The target is NAD(P)H dehydrogenase (quinone) from Alphaproteobacteria.

Target sequence: MNVLLIFAHPEPQSFTGALLDRAKAVLEADGHNYEVSDLYGEKFDPVADRRDFKTVADPDYFSFQTEQALAEEQDGFAEDIRREQARVTRAELIVFLFPLWWGGPPAIVKGWFDRVMSYGFGYVDGARYDRGLFRGRFAMTCIPTGGTPERFSKGSTYGPIETVLWPFQHCAIRYTGLTLLDDFIAYATPRVDQVQREVYLEQWATHLRAGLAQAEAELQPIEIRRGAISTRPLQFEPQAVIE

Starting nanobody, numbered sequentially rather than by an antibody scheme: QVQLQESGGGLVQAGGSLRLSCAASGNFSRLFNMGWYRQAPGKERELVASIISHGIADYADSVKGRFTISRDNAKNTVYLQMNSLKPEDTAVYYCAAQTLLQALLNGMNLAKADYWGQGTQVTVSS

Predicted starting complex, target first:
């Protein structure tokens, strides 16, 4: 399969970084292709504005959707957006790896969604959820958190984890038509010793393999005008970080 | 400018099949919404089927289960496979198309499409 790993942590040696490294190892060992969007390492700009566009639909009034529609039509997105959209287009599975900060993903992940999953590419009117543009493709979230499972229970400190994740998982990911596979959540990560860290990494490897097997069994061709996955040759080599 | 050219019309007996094609040409690369309208003599144009570039299709109730719309984005071509044809399917069939910006501004409504073909006659005899 072609996998896009979206990594959002400022520290490569963080536990989120360790989860990324284990995902790469699994994908390489099992013969999958992957790319990494290292949002912090690449200094991805999270702010949506006119700098997103080489084209101009209305120079006197900034309508974000209108400018996105024209850019989609005329290949008028800024290079960073085009690069991420090309990565998304090639991906059959998108794995989001990020810590839970302030009850959600880090701001840079939201900015990635805002700028990359644009009108005409990520969504259009009348095509959402089971009719979404990315139906037949998959997503997964891999989320370390400082909170314990008890603190995320009903009636406890943070409320149910599924409620906390709803805005990102349901209102953003599923909205595009991506089938969201079972999430992986690593609880209380600052409080665990090295033995428990290795248990989490092994559980993550097993979880990722199960999700890959499900996605391969259920994968459907979709046609995205920018080279639907089913029409592109697979790359068999991992993308090098430094070339 | 976009130019749309229909083909595949003709005369067929009731219960038969036809396949219509519509090829788009011009100095554009991306048509978003494409589809088919039909107009019988003395009647208004009606939507038959539409399909967006991402493969999501919609059909008129009168043709569901009998007609299938598809598209080949590499060839900028849309197809209408018409099975189990009935005399009431007799009409001139028109191809229509919208760009993404037109669909956003005017709604995904091919009745307001800027690009139309010249039409191809389909006649279904009893």
């Amino acid at each position: 399969m072609n996998v896009l790993l979206i990594f959002a942590h400022p520290e490569p040696q963080s536990f989120t970084g360790a989860l990324l490294d284990r995902a790469k190892a699994v994908l390489e060992a099992d013969g999958h292709n992957y790319e990494v969007s290292d949002l912090y390492g690449e200094k991805f700009d999270p702010v949506a504005d006119r700098r997103d566009f080489k084209t101009v639909a209305d120079p006197d009034y900034f309508s974000f959707q209108t400018e996105q529609a024209l850019a989609e039509e005329q290949d008028g997105f800024a290079e960073d957006i085009r690069r991420e959209q090309a990565r998304v287009t090639r991906a059959e599975l998108i794995v989001f790896l990020f810590p839970l900060w302030w009850g959600g993903p880090p701001a840079i992940v939201k900015g990635w969604f805002d700028r990359v999953m644009s009108y005409g590419f990520g969504y259009v009117d009348g095509a959402r959820y089971d009719r979404g543009l990315f139906r037949g493709r998959f997503a997964m979230t891999c989320i370390p958190t400082g909170g314990t499972p008890e603190r995320f229970s009903k009636g406890s400190t943070y409320g149910p984890i599924e409620t906390v994740l709803w805005p990102f998982q349901h209102c953003a990911i599923r909205y595009t038509g991506l089938t969201l596979l079972d999430d992986f959540i690593a609880y209380a990560t600052p409080r665990v010793d090295q033995v428990q860290r290795e248990v989490y990494l092994e559980q993550w490897a097993t979880h990722l393999r199960a999700g890959l097997a499900q996605a391969e069994a259920e994968l459907q061709p979709i046609e995205i005008r920018r080279g639907a996955i089913s029409t592109r040759p697979l790359q068999f080599e991992p993308q090098a970080v430094i070339e | 400018q976009v130019q749309l050219q229909e083909s595949g019309g003709g005369l067929v007996q009731a219960g038969g099949s036809l396949r219509l094609s519509c090829a788009a040409s011009g100095n554009f690369s991306r048509l978003f919404n494409m589809g088919w309208y039909r107009q019988a003599p003395g009647k208004e144009r009606e939507l038959v089927a539409s399909i967006i570039s991402h493969g999501i299709a919609d059909y008129a109730d009168s043709v569901k289960g009998r007609f299938t719309i598809s598209r080949d984005n590499a060839k900028n071509t849309v197809y209408l496979q018409m099975n189990s044809l009935k005399p009431e399917d007799t009409a001139v069939y028109y191809c229509a198309a919208q760009t993404l910006l037109q669909a956003l501004l005017n709604g995904m409504n091919l009745a307001k499409a800027d690009y139309w073909g010249q039409g191809t006659q389909v006649t279904v005899s009893s």

All structures and binding effects here are computed, not measured.

## Candidate 1

Q: What happens if the binder's Ile52, in CDR2, is swapped to Phe?

A: The swap is predicted to be deleterious. Ile52 only grazes the target's Val124 and Leu133, and Phe finds no lasting partner. The binder shifts, gaining contacts through Ser29 and Met108 but losing the one between Ile56 and the target's Arg131. In this setting, the larger ring seems to unsettle CDR2.

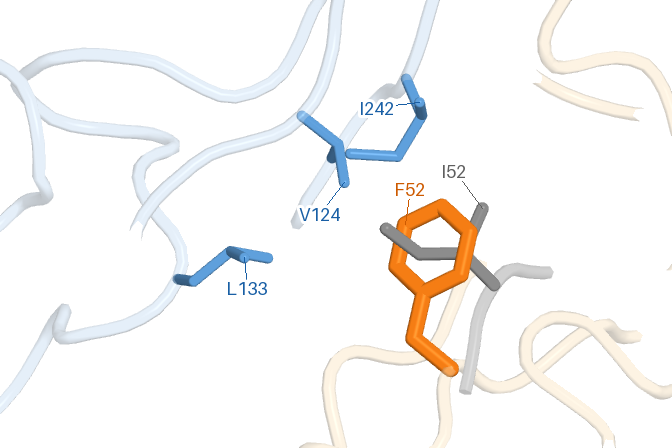
Ile52 to Phe near Val124 and Leu133, with the old side chain gray, the new one orange and target residues blue. The close-ups each come from a single predicted structure, whose polar contacts are dashed; the discussion ignores those that don't recur across predictions.

## Candidate 2

Q: What about Phe32 to Leu in CDR1, with Leu100 to Glu and Leu104 to Ile in CDR3?

A: Together they are predicted to be strongly deleterious, and no reliable pose emerges. In the working design, Phe32 rests on the target's Val124, Leu100 on Ala69, Glu72, Tyr119 and Gly120, and Leu104 on Gln65, Thr66 and Tyr119. Placing a carboxylate beside Glu72 is a plausible cost, though the three swaps cannot be separated.

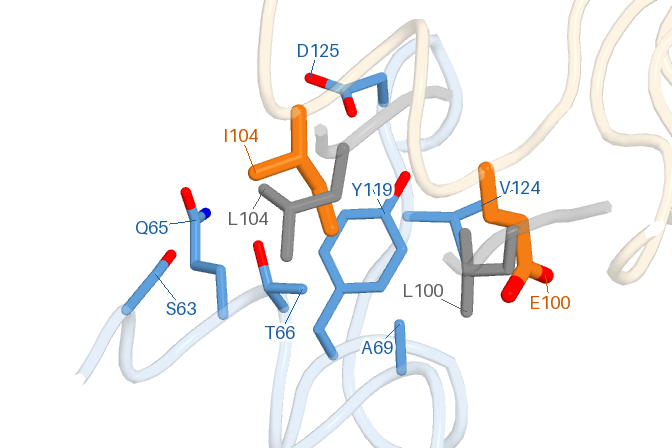
Leu100 to Glu and Leu104 to Ile, with the target's Gln65, Thr66, Ala69 and Tyr119.

## Candidate 3

Q: How does Arg30 to Lys, in CDR1, fare?

A: This one is predicted to be neutral. Arg30 makes a salt bridge and a hydrogen bond with the target's Glu72, but also lies against the like-charged Arg226. Lys merely brushes Glu72 and Glu73. The lost attraction and the relieved repulsion may roughly cancel.

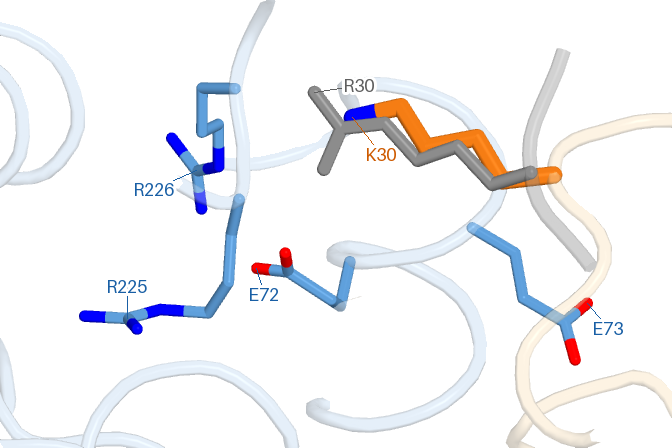
Arg30 to Lys, with the target's Glu72, Glu73 and Arg226.

## Candidate 4

Q: Suppose His54, in CDR2, goes to Phe?

A: The prediction is deleterious. His54 hydrogen-bonds to the backbone of the target's Gly120 and leans on Leu133, whereas the Phe variant cannot be placed with confidence. Phe keeps a flat ring but has no nitrogens for hydrogen bonding, which suggests that a ring alone is insufficient.

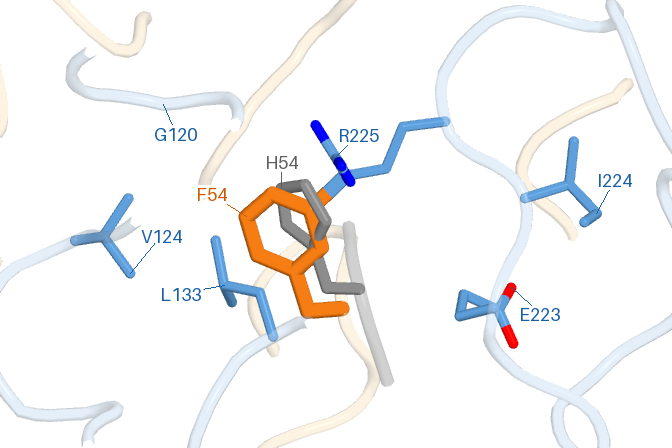
His54 to Phe, with the target's Gly120, Val124 and Leu133.

## Candidate 5

Q: What follows from Arg30 to Gly together with Leu104 to Gln?

A: The pair is predicted to be beneficial. Gly30 gives up both the Glu72 salt bridge and the close approach to the target's Arg226. Gln104 keeps leucine's contacts, reaches Ala69, and hydrogen-bonds to Gln65 and Thr66. An amide plausibly suits this polar stretch of target helix, but either swap could be responsible. Both enter the working design.

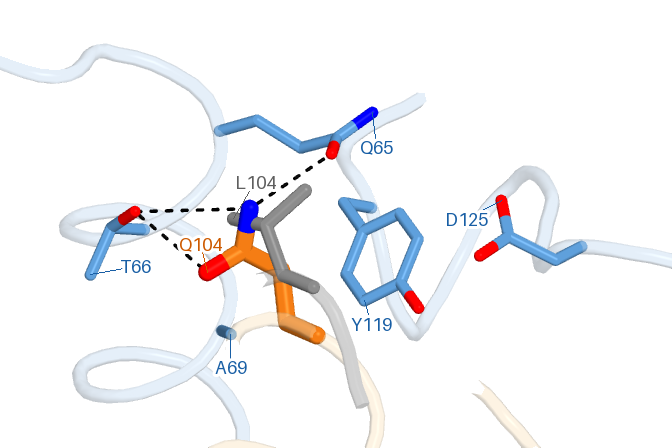
Leu104 to Gln, with the target's Gln65, Thr66, Ala69 and Tyr119.

## Candidate 6

Q: And Ser53 to Thr in CDR2, with Leu105 to Ile and Met108 to Pro in CDR3?

A: A strongly deleterious effect is predicted. The binder shifts, and Thr53 skims the target's Gly227, where Ser had no steady partner. Ile105 loses leucine's contact with Thr66, while Pro108 still meets Asp125 as Met did. The lost contact may matter, as may proline's constraint on the loop.

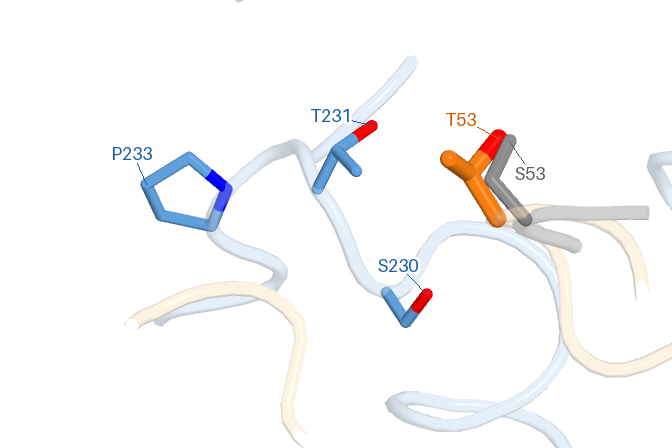
Ser53 to Thr, with the target's Ser230, Thr231 and Pro233.

## Candidate 7

Q: Where do His54 to Met, Gln104 to Ser and Leu105 to Tyr lead?

A: This combination is predicted to be highly deleterious, leaving no dependable pose. Met cannot reproduce histidine's hydrogen bond to the target's Gly120, Ser has less reach than Gln toward Gln65 and Thr66, and Tyr brings extra bulk beside Thr66. Any of these could contribute.

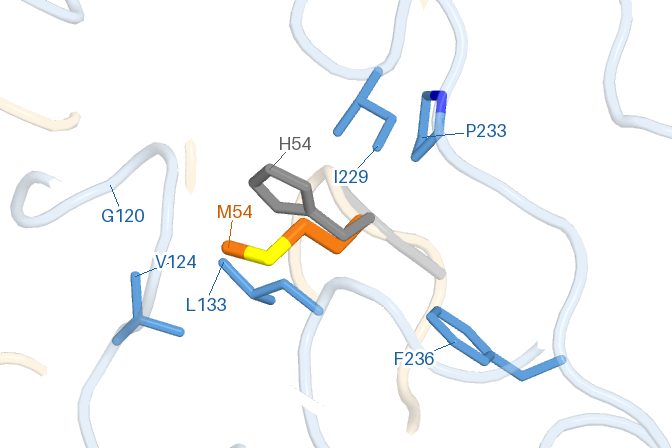
His54 to Met, laid onto the earlier design's pose, with the target's Gly120, Val124 and Leu133.

## Candidate 8

Q: What does Ser53 to Pro do by itself?

A: Proline is predicted to be beneficial. Neither residue makes steady contact with the target, but the binder shifts and its Met108 gains a contact with the target's Val124. Proline restricts the backbone and may favor a useful CDR2 shape, although the contacts alone do not establish why it helps. Pro53 joins the working design.

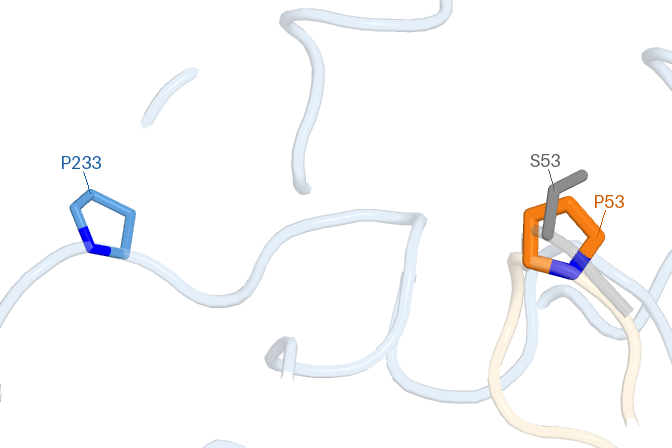
Ser53 to Pro, with the target's Pro233.

## Candidate 9

Q: What if His54 goes to Ile and Gln104 to His?

A: The two are predicted to be strongly deleterious, and the model settles on no convincing pose. In the working design, His54 lies against the target's Leu133, while Gln104 hydrogen-bonds to Thr66 and touches Gln65, Ala69 and Tyr119. A branched chain replacing the ring, or a ring replacing the flexible amide, may fit poorly.

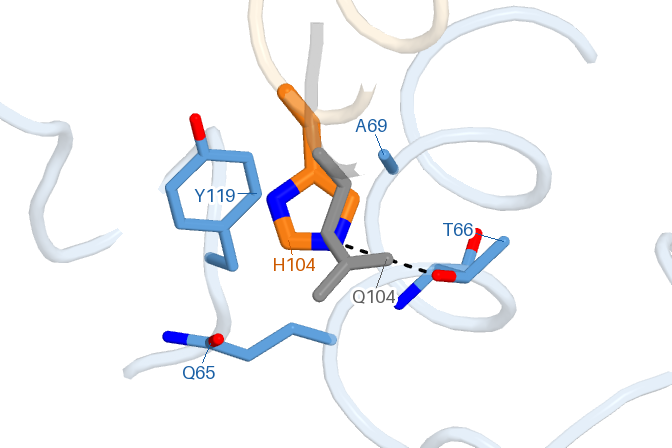
Gln104 to His, with the target's Gln65, Thr66, Ala69 and Tyr119.

## Candidate 10

Q: How about Pro53 to Ile and Asp58 to Glu in CDR2, plus Leu101 to Arg in CDR3?

A: Here the predicted effect is severely deleterious, with no trustworthy pose. The swaps remove proline's constraint, lengthen the acid that pairs with the target's Arg131, and put a charge where Leu101 meets the target's Leu70. That hydrophobic partner seems ill suited to Arg, but the blame cannot be divided.

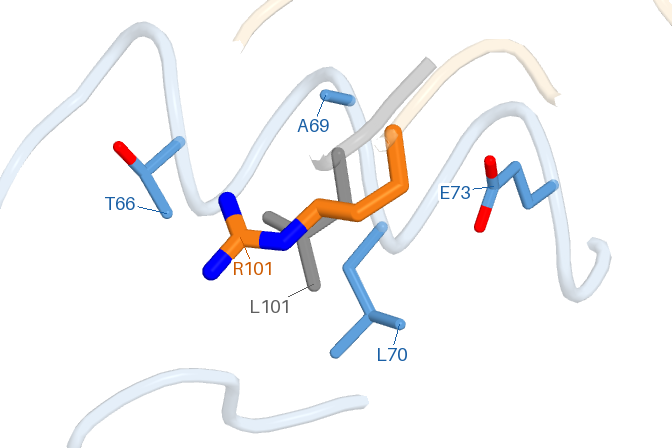
Leu101 to Arg, with the target's Thr66, Ala69, Leu70 and Glu73.

## Candidate 11

Q: What comes of Ile52 to Phe, now with Gln104 to Ala and CDR3's Asn106 to Ser?

A: The trio is predicted to be beneficial. In a shifted pose, Phe52 lies against the target's Gly126 and Ala127, whose small size leaves room for a ring. Ala104 retains Gln65 and Tyr119 but gives up Thr66 and Ala69, and position 106 still has no steady partner. Pro53 now meets the target's Arg225, His54 hydrogen-bonds to the Arg131 backbone, and Leu100 reaches Glu73.

Phe52 alone was deleterious in the starting design, so its effect seems to depend on context. No single swap can claim the gain, and all three are carried forward.

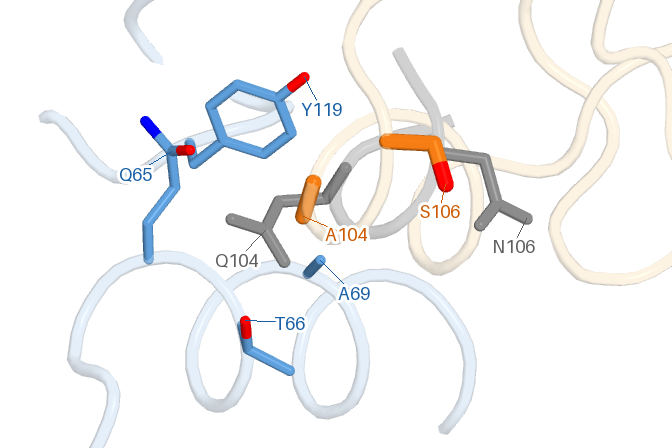
Gln104 to Ala and Asn106 to Ser, with the target's Gln65, Thr66, Ala69 and Tyr119.

## Candidate 12

Q: What is the effect of Leu31 to Trp, in CDR1, with Asp58 to Glu?

A: It is predicted to be strongly deleterious. Trp31, like Leu, has no lasting target contact, and Glu58 keeps the salt bridge to the target's Arg131. The binder moves, and Pro53 parts from the target's Arg225. Added bulk or length may displace it, but these contact changes hardly explain so large a drop.

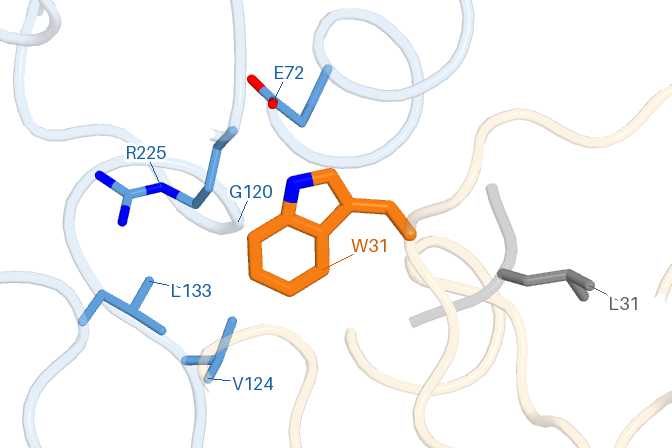
Leu31 to Trp, with the target's Glu72, Val124, Leu133 and Arg225.

## Candidate 13

Q: What happens when Ala104 goes back to Leu?

A: The reversal is predicted to be deleterious. Leu adds the target's Thr66 to alanine's partners, and Ser29 reaches Glu73 as the binder shifts. However, Phe52 loses Gly126, Leu105 loses Thr66, and Met108 loses its backbone hydrogen bond to Asp125. In this pose, a larger residue apparently gains locally at its neighbors' expense.

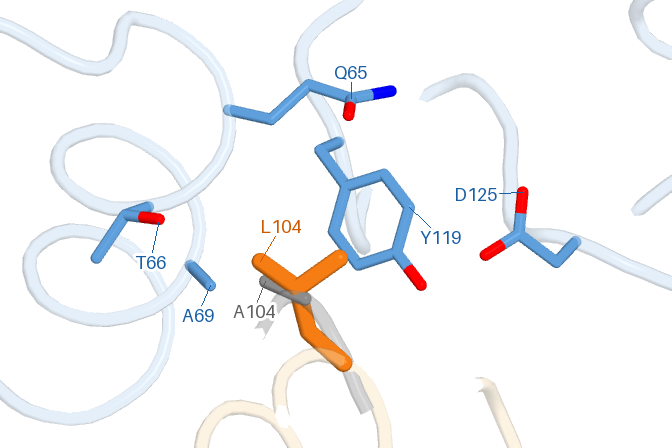
Ala104 to Leu, with the target's Gln65, Thr66, Tyr119 and Asp125.

## Candidate 14

Q: And Ile56 to Trp, in CDR2, with Ala104 to Val?

A: A large deleterious effect is predicted. Trp56 keeps the target's Arg131 but loses Arg135, and Val104 trades Gln65 for Ala69. The shifted binder gains contacts with Glu73, yet Leu105 again loses Thr66 and Met108 its hydrogen bond to Asp125. Those repeated losses suggest crowding at 104, though Trp56 may share the cost.

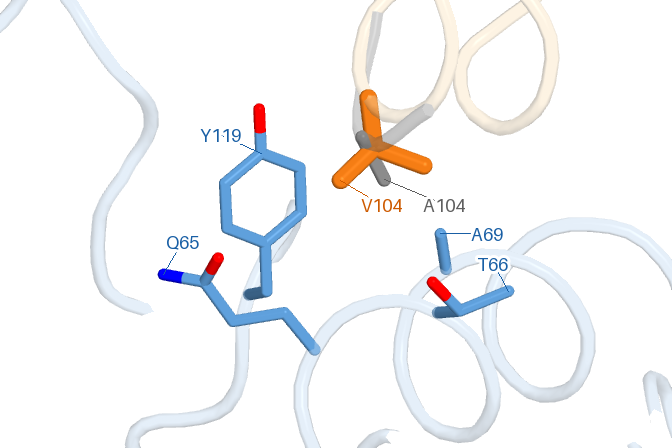
Ala104 to Val, with the target's Gln65, Thr66, Ala69 and Tyr119.

## Candidate 15

Q: What about Pro53 to His, His54 to Trp and Leu100 to Met?

A: These swaps are predicted to be highly deleterious, and no credible pose results. In the working design, Pro53 touches the target's Arg225, His54 engages Arg131, Leu133 and Arg135, and Leu100 nestles among Ala69, Glu72, Glu73, Tyr119 and Gly120. Larger rings and a more flexible chain could disturb both patches, but no swap is isolated.

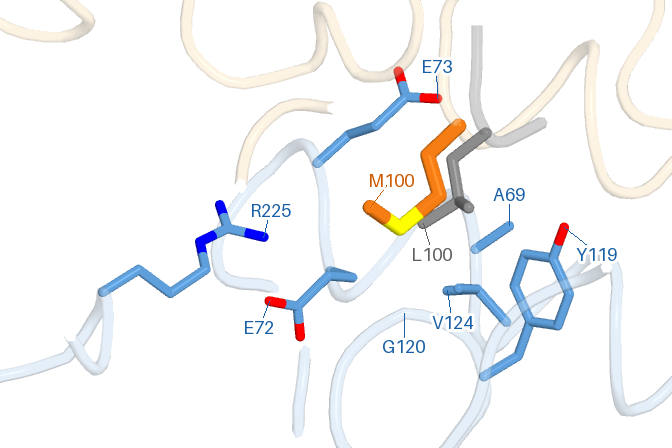
Leu100 to Met, with the target's Ala69, Glu72, Glu73, Tyr119 and Gly120.

## What the target asks of a binder

The best design is candidate 11, carrying Arg30 to Gly, Ile52 to Phe, Ser53 to Pro, Leu104 to Ala and Asn106 to Ser. It is predicted to be far better than the start, with moderate confidence in the modelled interface.

Final sequence: QVQLQESGGGLVQAGGSLRLSCAASGNFSGLFNMGWYRQAPGKERELVASIFPHGIADYADSVKGRFTISRDNAKNTVYLQMNSLKPEDTAVYYCAAQTLLQAALSGMNLAKADYWGQGTQVTVSS

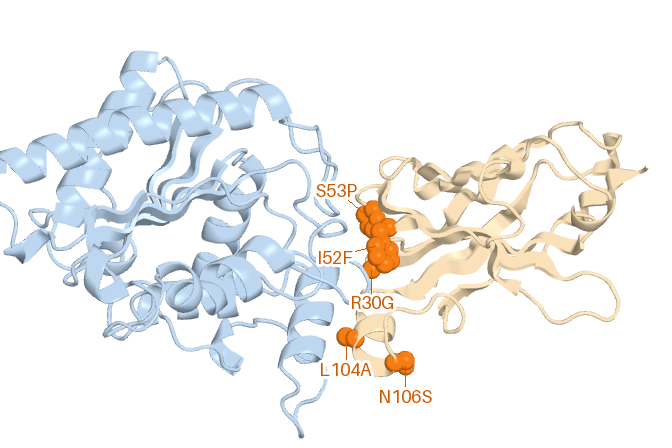
The whole final complex, with the target pale blue, the binder pale orange and side chains that differ from the start as orange spheres.

In CDR3, the predictions favor hydrophobic side chains against the target's helical face: Leu100 by Ala69 and Tyr119, Leu101 by Leu70, and Leu105 by Thr66. The backbones of Leu100 and Leu101 also hydrogen-bond to Glu73. In the final pose, a small Ala suits position 104, beside Gln65 and Tyr119.

Against the target's loops, they favor Phe32 and Met108 on Val124, Phe52 over Gly126 and Ala127 in the final context, and a rigid Pro53 by Arg225. His54 offers a ring that can hydrogen-bond, Ile56 lies along Arg131 and Arg135, and Asp58 supplies the negative charge for Arg131. The binder's Arg30 salt bridge appears dispensable.

The predictions argue against enlarging Ala104 or replacing His54, since every candidate lacking that histidine loses its reliable pose. Charges at 100 or 101 and Trp at 31 or 56 also look unfavorable, though they are tried only alongside other swaps.